Side-chain recognition between a nanobody and ciliary neurotrophic factor

The target is chicken (Gallus gallus) ciliary neurotrophic factor: MAAADTPSATLRHHDLCSRGIRLARKMRSDVTDLLDIYVERQGLDASISVAAVDGVPTAAVERWAEQTGTQRLLDNLAAYRAFRTLLAQMLEEQRELLGDTDAELGPALAAMLLQVSAFVYHLEELLELESRGAPAEEGSEPPAPPRLSLFEQKLRGLRVLRELAQWAVRSVRDLRQLSKHGPGSGAALGLPESQ

The starting nanobody, numbered sequentially along its chain, is: ELQLVESGGGLVQAGGSLTVSCAASGRISSSIPFGWSRQAPGKERELVAGILSGGFTFYADSVKGRFTISRDNAKNTLYLQMNSLKPEDTAMYYCAAYFLRRDSSGRLTASSYWGQGTQVTVSG

In silico complex, binder last:
């Protein structure tokens, strides 16, 4: 009998999904505003196009409706672990360039790092409840960031935040589907429920 | 202005336990995110635990299962209980609060407040 088949486990699973949706919605709102702070403080054009960057997870998924609930969780976990690393790197770059004197960007990035870190932990808890266990995070040191010019660092950071915003949208959708159809369900209707 | 003061650091044997505290000069709302970070000499600052509104907590893999973050709003105090300590846990431990607020125009503003740290040294 799978853990999600007991009444207590079903209630916990639903609670974890509901809590995860609330955090993902907050991340979506906050990262959108962080983007405004970021482009202002970095002196960037808000409409500048930034190419895909190796190591930055893309939120686009070609056949979303065909994913299982478990695959959606695993993809989320991998992405947010990457975003956690990327945000930590961005904070270190800020400290190296500006010291601890930036009154808005540093704290805003740090607040986002806390939210992303909590979401990683939450996804791990959801996977544990599914009797799968979360995959071990790669125990090796994260890849060294590329040696970039200051301008290239700013553009890479912009791409990170834009993709995080898109991932937060995807995560709400993923968790709604998981909450509605349970952990083992594959491609159900694919249609969003109410807003 | 919020002031944070860590205490409870000290020398402890490997395998031992220690609780560090972070006292705030102002009221700590459950809505304010807090984190514990640590920095060993010559190393980068590492976020080791956090607590957010809605009952969310998280821990770095290096301390998961050994450390517990908590807050006591009545005492305006944040705690980090550290068990099964290892020499690698030797560091200055800092608490920090992060304030995200919207002004009257709806614009997000952010600030952080940090304590001065408390030293934890794990021998043996």
């Amino acid at each position: 009998m799978a853990a999600a088949d007991t009444p207590s486990a079903t209630l916990r699973h639903h609670d974890l999904c509901s809590r995860g949706i609330r955090l993902a919605r907050k991340m979506r709102s906050d990262v959108t505003d962080l983007l405004d702070i970021y482009v202002e403080r970095q002196g960037l054009d808000a409409s500048i196009s930034v190419a895909a960057v190796d190591g930055v997870p893309t939120a686009a998924v070609e056949r979303w409706a065909e994913q299982t609930g478990t695959q959606r969780l695993l993809d989320n976990l991998a992405a947010y672990r990457a975003f956690r690393t990327l945000l930590a790197q961005m904070l270190e770059e800020q400290r190296e360039l500006l010291g601890d004197t930036d009154a808005e960007l540093g704290p805003a990035l740090a607040a986002m790092l806390l939210q992303v870190s909590a979401f990683v932990y939450h996804l791990e808890e959801l996977l544990e409840l599914e009797s799968r266990g979360a995959p071990a995070e790669e125990g090796s040191e994260p890849p060294a960031p590329p040696r970039l010019s200051l301008f290239e660092q700013k553009l890479r950071g912009l791409r990170v935040l834009r993709e995080l915003a898109q991932w937060a949208v995807r995560s709400v959708r993923d968790l709604r589907q998981l909450s509605k159809h349970g952990p083992g369900s594959g491609a159900a209707l694919g249609l969003p429920e109410s807003q | 202005e919020l002031q944070l003061v860590e205490s409870g650091g000290g020398l402890v044997q490997a395998g031992g336990s220690l609780t560090v505290s972070c006292a705030a000069s102002g009221r700590i709302s459950s809505s304010i995110p807090f984190g514990w970070s640590r920095q060993a000499p010559g190393k980068e600052r590492e976020l080791v635990a956090g607590i957010l509104s809605g009952g969310f907590t998280f821990y770095a893999d290096s301390v998961k299962g050994r450390f517990t973050i908590s807050r006591d709003n009545a005492k305006n105090t944040l705690y980090l209980q550290m068990n099964s300590l290892k020499p690698e846990d030797t560091a200055m431990y800092y608490c920090a609060a992060y304030f995200l607020r919207r002004d009257s125009s709806g614009r997000l503003t952010a600030s952080s407040y940090w304590g001065q740290g408390t030293q934890v040294t794990v021998s043996g």

All structures here are computer models, and every effect on binding is predicted from them rather than measured.

Variant 1. The mutation p.Ser112Gln lengthens a CDR3 side chain that rests against target Pro107. The variant outperforms the starting design in silico and becomes the running best. Gln112 lies against the same proline. Its longer side chain may cover more of the ring while keeping a polar tip in water, although no new partner explains the gain.

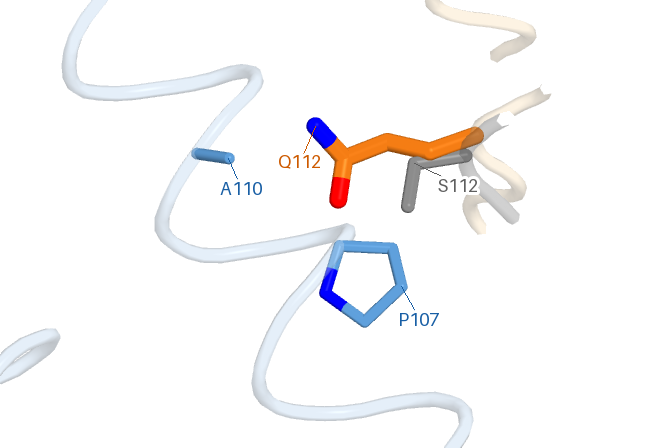
Binder p.Ser112Gln beside target Pro107 and Ala110, with the old side chain gray, the new one orange and target residues blue. These views use one predicted model apiece and draw its polar contacts as dashes; the description keeps to bonds found in a majority of the models.

Variant 2. In p.Gly54Trp/p.Tyr98Phe/p.Gln112Met, the CDR2 glycine being replaced makes a backbone hydrogen bond to target Arg19, the CDR3 tyrosine covers target Ala110, Ala111 and Leu114, and the glutamine meets Pro107. This combination underperforms the running best by a wide computed margin. Trp54 lies against target Arg22, Leu23 and Lys26 without the hydrogen bond, Phe98 keeps the tyrosine's partners, and Met112 adds target Ala110. The extra hydrophobic contact apparently cannot repay the loss of polar groups or glycine's flexibility, but no single mutation can be blamed.

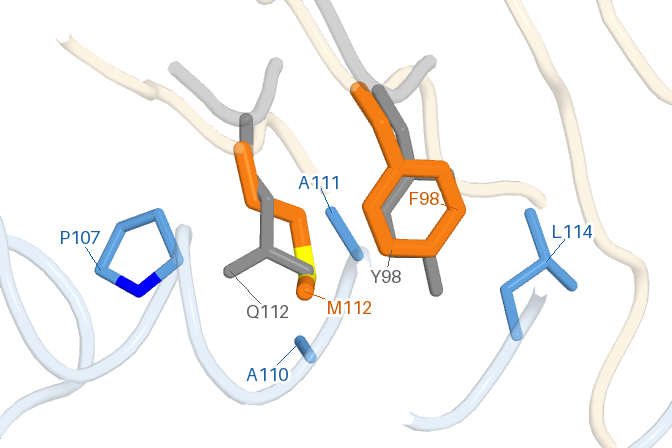
Binder p.Tyr98Phe/p.Gln112Met with target Pro107, Ala110, Ala111 and Leu114.

Variant 3. Three CDR3 residues change in p.Arg102His/p.Arg107Gly/p.Gln112Asn. Arg102 forms a salt bridge with target Asp33, Arg107 grazes target Glu40, and Gln112 meets target Pro107. In silico, the variant underperforms severely. It has no reliable docked position, so its contacts cannot be read. Removing two positive charges that face an acidic stretch of helix is a plausible cause.

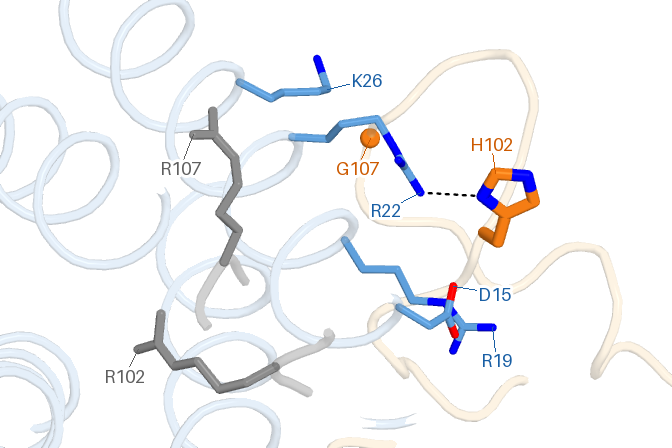
Binder p.Arg102His/p.Arg107Gly near target Asp15, Arg19, Arg22 and Lys26, with the earlier binder superimposed on the variant's pose.

Variant 4. The set p.Phe56Gln/p.Tyr98Trp/p.Arg102Asn alters a CDR2 ring lying on target Arg19, Leu23 and His122, the tyrosine over target Ala110, Ala111 and Leu114, and the arginine paired with target Asp33. It underperforms heavily in silico. The modelled placement is too uncertain to interpret. Lost aromatic packing, crowding by tryptophan and the missing charge could each contribute.

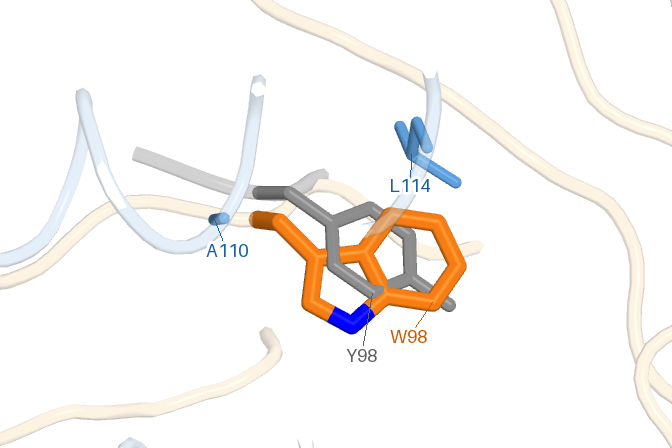
Binder p.Tyr98Trp near target Ala110 and Leu114, with the earlier binder overlaid on the variant's pose.

Variant 5. Before p.Pro33Tyr/p.Tyr59Phe/p.Ser111Val, Pro33 in CDR1 brushes target Leu114, Tyr59 in CDR2 leans on target Tyr121, and Ser111 in CDR3 just reaches target Pro107. The prediction is essentially unchanged, and the mutations are not kept. Tyr33 meets target Gln115, while Phe59 and Val111 repeat their predecessors' contacts. The hydroxyls at binder positions 59 and 111 seem dispensable in this combination.

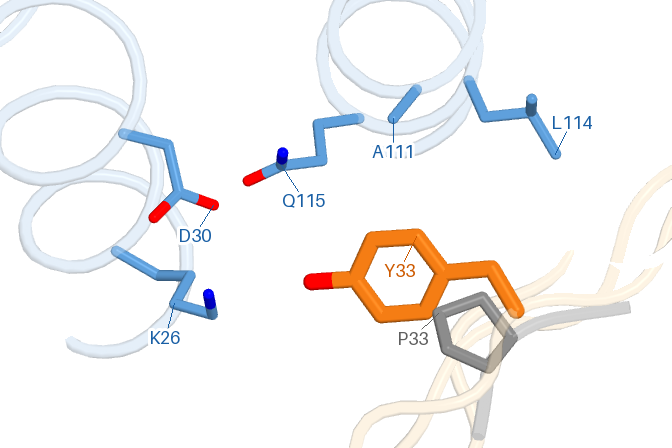
Binder p.Pro33Tyr with target Lys26, Asp30, Ala111, Leu114 and Gln115.

Variant 6. The mutations p.Pro33Met/p.Ser53Asp/p.Thr57Ala replace the proline near target Leu114 and two CDR2 residues: Ser53, which has no stable partner, and Thr57, which skims target Tyr121. The variant slightly outperforms the running best in silico, and all three are carried forward. Met33 spreads over target Ala111, Leu114 and Gln115, whereas Asp53 and Ala57 gain no contacts. A flexible nonpolar chain suits this largely hydrophobic patch, though its contribution is not isolated.

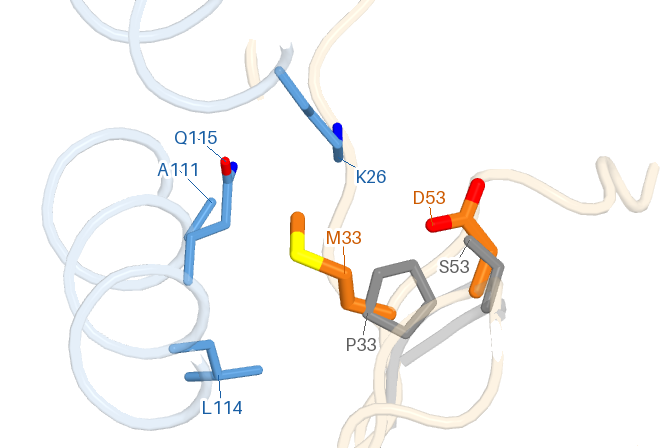
Binder p.Pro33Met/p.Ser53Asp with target Lys26, Ala111, Leu114 and Gln115.

Variant 7. With p.Met33Phe/p.Asp53Ser/p.Ala57Thr, a ring replaces the methionine on target Ala111, Leu114 and Gln115, and the two peripheral CDR2 residues revert. The result underperforms sharply in silico and yields no trustworthy pose. Only Phe33 distinguishes it from variant 1, which points to that residue. A rigid ring may fit poorly, yet tyrosine is tolerated in variant 5, so bulk alone is no explanation.

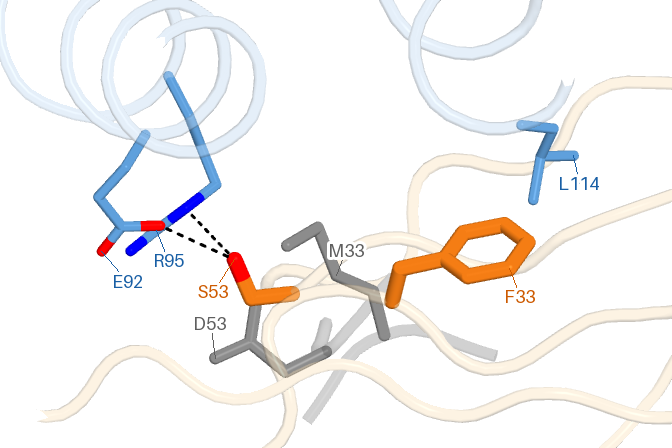
Binder p.Met33Phe/p.Asp53Ser near target Glu92, Arg95 and Leu114, with the earlier binder superimposed on the variant's pose.

Variant 8. The combination p.Met33Asn/p.Asp53Ser/p.Gln112Gly changes the same methionine, the unpartnered Asp53 and the glutamine on target Pro107. It underperforms in silico. Asn33 only brushes target Leu114 and Gln115, Gly112 scarcely reaches the proline, and binder Phe56 leaves target His122. Thinner packing at several sites probably accounts for the decline.

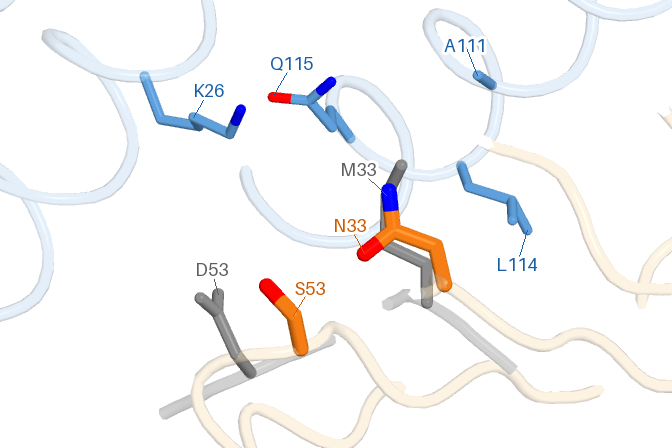
Binder p.Met33Asn/p.Asp53Ser with target Lys26, Ala111, Leu114 and Gln115.

Variant 9. The single mutation p.Thr109Asn exchanges a CDR3 residue in marginal contact with Glu104, on a target loop. In silico it ties with the running best, which stays in place. Asn109 is just as marginal, and binder Met33 loses target Leu114. One short neutral side chain seems to offer the glutamate no more than another.

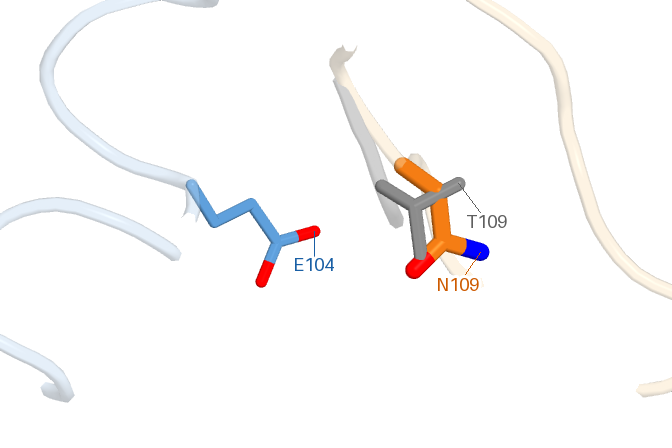
Binder p.Thr109Asn beside target Glu104.

Variant 10. In p.Met33Leu, a branched side chain replaces the methionine lying across target Ala111, Leu114 and Gln115. The computed outcome is about the same, so methionine stays. Leu33 keeps the two nonpolar partners and gives up Gln115, while binder framework Glu44 gains a salt bridge with target Arg95. Either aliphatic chain appears adequate here.

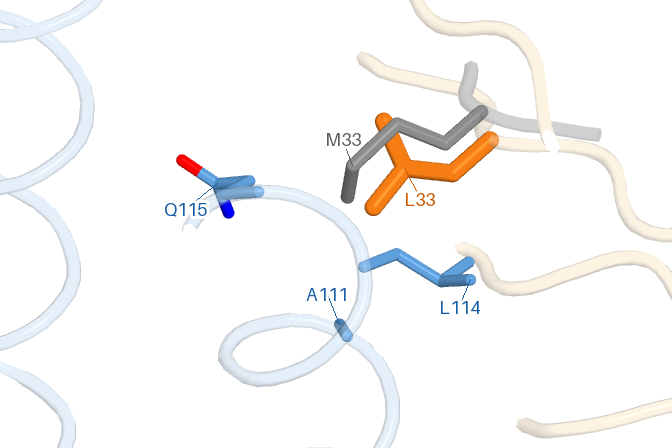
Binder p.Met33Leu with target Ala111, Leu114 and Gln115.

Variant 11. The set p.Met33Asp/p.Ala57Thr/p.Thr109Arg alters the methionine on that patch and two residues lightly touching target Tyr121 and Glu104, respectively. The variant underperforms the running best in silico. Arg109 forms a salt bridge with Glu104 and Thr57 remains peripheral, but binder Asp33 retains only target Leu114, and binder Gln112 slips off target Pro107. The cost of stripping water from a carboxylate beside a leucine may outweigh the new ion pair.

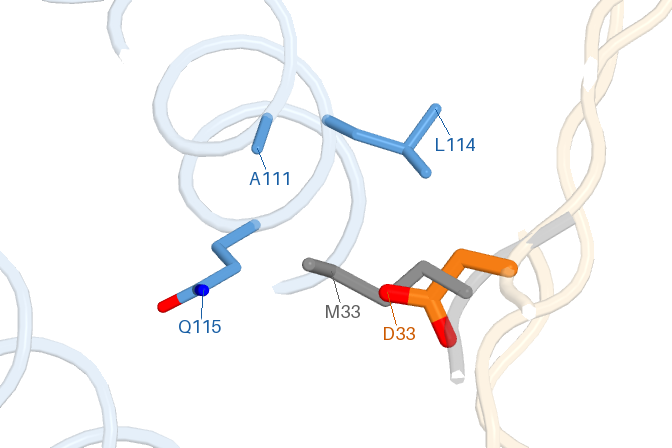
Binder p.Met33Asp with target Ala111, Leu114 and Gln115.

Variant 12. The same three residues, with the same initial contacts, change in p.Met33Ser/p.Ala57Thr/p.Thr109Lys. This variant comes out level in silico and is not adopted. Ser33 hardly reaches target Leu114, while Lys109 pairs with target Glu104. The salt bridge may offset lost packing, or a small neutral residue at binder position 33 may simply cost little.

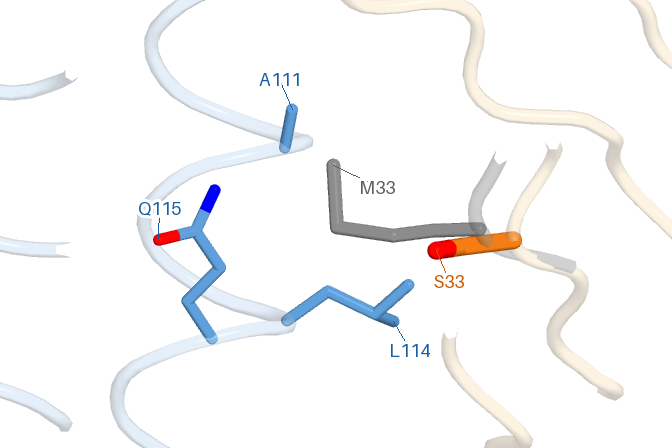
Binder p.Met33Ser with target Ala111, Leu114 and Gln115.

Variant 13. The mutations p.Gly54Asp/p.Arg101Trp/p.Thr109Lys replace the glycine whose backbone bonds to target Arg19, a CDR3 arginine with no lasting target contact, and the threonine near target Glu104. Together they outperform the running best in silico, and all are retained. Asp54 forms a salt bridge with Arg19 and Lys109 another with Glu104, while Trp101 finds no steady partner. Binder framework Lys64 also pairs with target Glu125. Complementary charges at separate edges of the site are a likely benefit, but the credit cannot be divided.

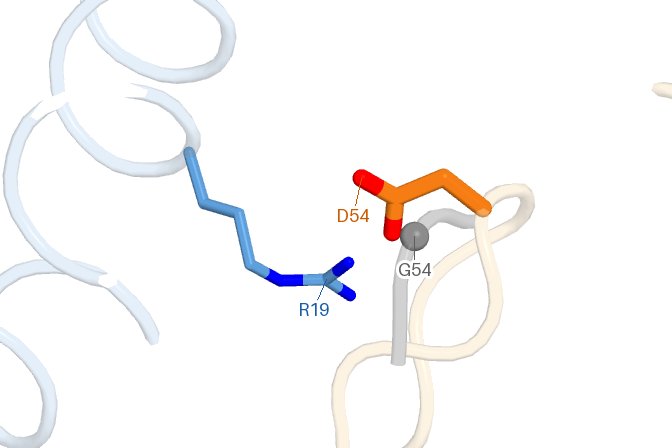
Binder p.Gly54Asp beside target Arg19.

Variant 14. In p.Met33Asn/p.Asp54Gly/p.Lys109Thr, the methionine now on target Leu114 and Gln115 changes along with the partners of target Arg19 and Glu104. The variant roughly matches the running best in silico without replacing it. Asn33 rests on Leu114, both salt bridges vanish, and binder Lys64 switches from target Glu125 to Glu124. The contacts do not explain the tie. It suggests that the two bridges are not essential and that the retained Trp101 may help indirectly.

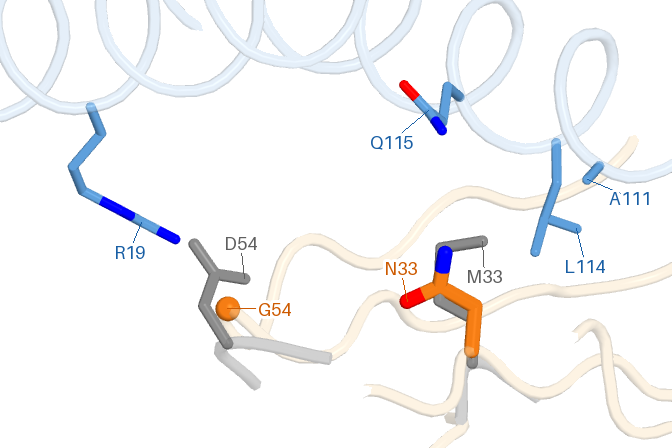
Binder p.Met33Asn/p.Asp54Gly with target Arg19, Ala111, Leu114 and Gln115.

Variant 15. The set p.Met33Ser/p.Asp54Gly/p.Gln112Ser shortens the methionine on target Leu114 and Gln115, the aspartate paired with Arg19 and the glutamine on Pro107. In silico, it underperforms. Ser33 only skims Leu114, Gly54 has no stable contact, and binder Phe56 trades target Tyr121 and His122 for Leu23. Ser112 still meets the proline, but since variant 1 favors glutamine and the other two mutations are tolerated in variants 12 and 14, this reversion is a reasonable suspect.

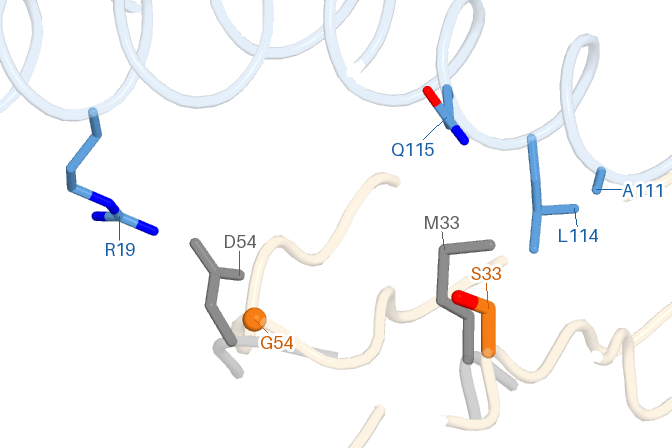
Binder p.Met33Ser/p.Asp54Gly with target Arg19, Ala111, Leu114 and Gln115.

Variant 16. The mutation p.Phe58Ser acts on a CDR2 ring seated against target Leu114, Ser117, Ala118 and Tyr121. The variant underperforms in silico. Ser58 keeps Ser117 and Ala118 but loses the leucine and tyrosine, and binder Asp54 no longer bridges to target Arg19. The ring probably matters because it spans successive helical turns, burying nonpolar surface that serine cannot reach.

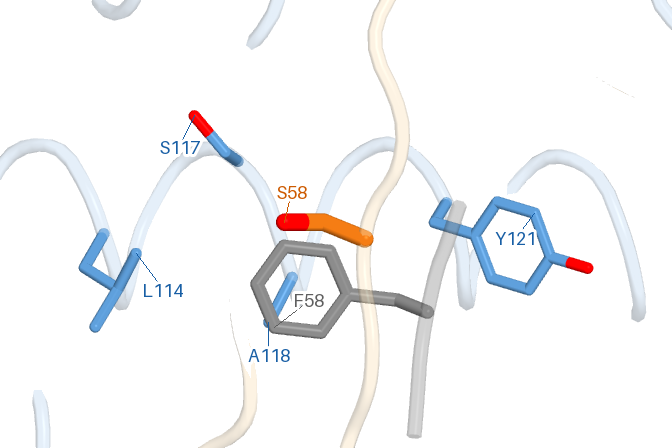
Binder p.Phe58Ser with target Leu114, Ser117, Ala118 and Tyr121.

The overall best is variant 13, which carries p.Pro33Met/p.Ser53Asp/p.Gly54Asp/p.Thr57Ala/p.Arg101Trp/p.Thr109Lys/p.Ser112Gln. It far outperforms the starting design in silico, and its interface is modelled with confidence.

Its sequence is: ELQLVESGGGLVQAGGSLTVSCAASGRISSSIMFGWSRQAPGKERELVAGILDDGFAFYADSVKGRFTISRDNAKNTLYLQMNSLKPEDTAMYYCAAYFLWRDSSGRLKASQYWGQGTQVTVSG

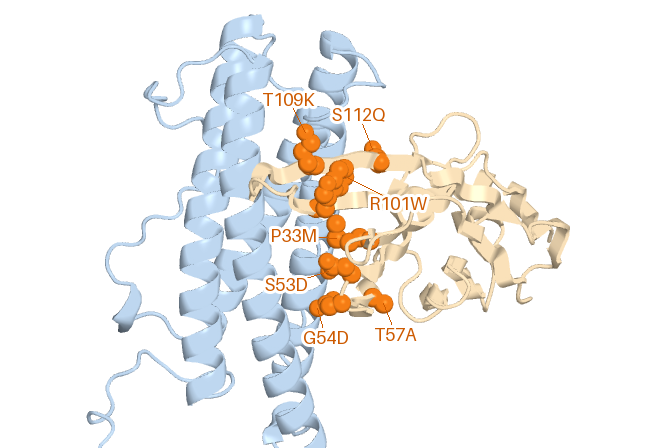
The whole final complex, with the target pale blue, the binder pale orange and side chains that differ from the start as orange spheres.

The predictions favor a binder that covers the target helix from Pro107 to His122 with mostly nonpolar side chains. The clearest evidence, from single mutations, supports phenylalanine at binder position 58 and glutamine at 112, each over serine. Binder Leu47, Leu52, Phe56, Tyr59, Tyr98, Leu100 and Ala110 complete this surface, though none is tested alone. Binder position 33 accepts methionine or leucine, and small neutral residues in some combinations.

Around this core, the models favor complementary charge. Binder Arg102 pairs with target Asp30 and Asp33, binder Arg107 with target Glu40 and Glu104, and binder Lys64 with target Glu125. Binder Asp54 and Lys109 suit target Arg19 and Glu104, but their benefit appears only alongside Trp101, and they seem replaceable.

The predictions argue against shrinking binder Phe58 or Gln112 and against phenylalanine at position 33. With less certainty, because the mutations occur in groups, they also disfavor aspartate at 33, tryptophan at 54 and removal of the CDR3 arginines that face the target's acidic helix.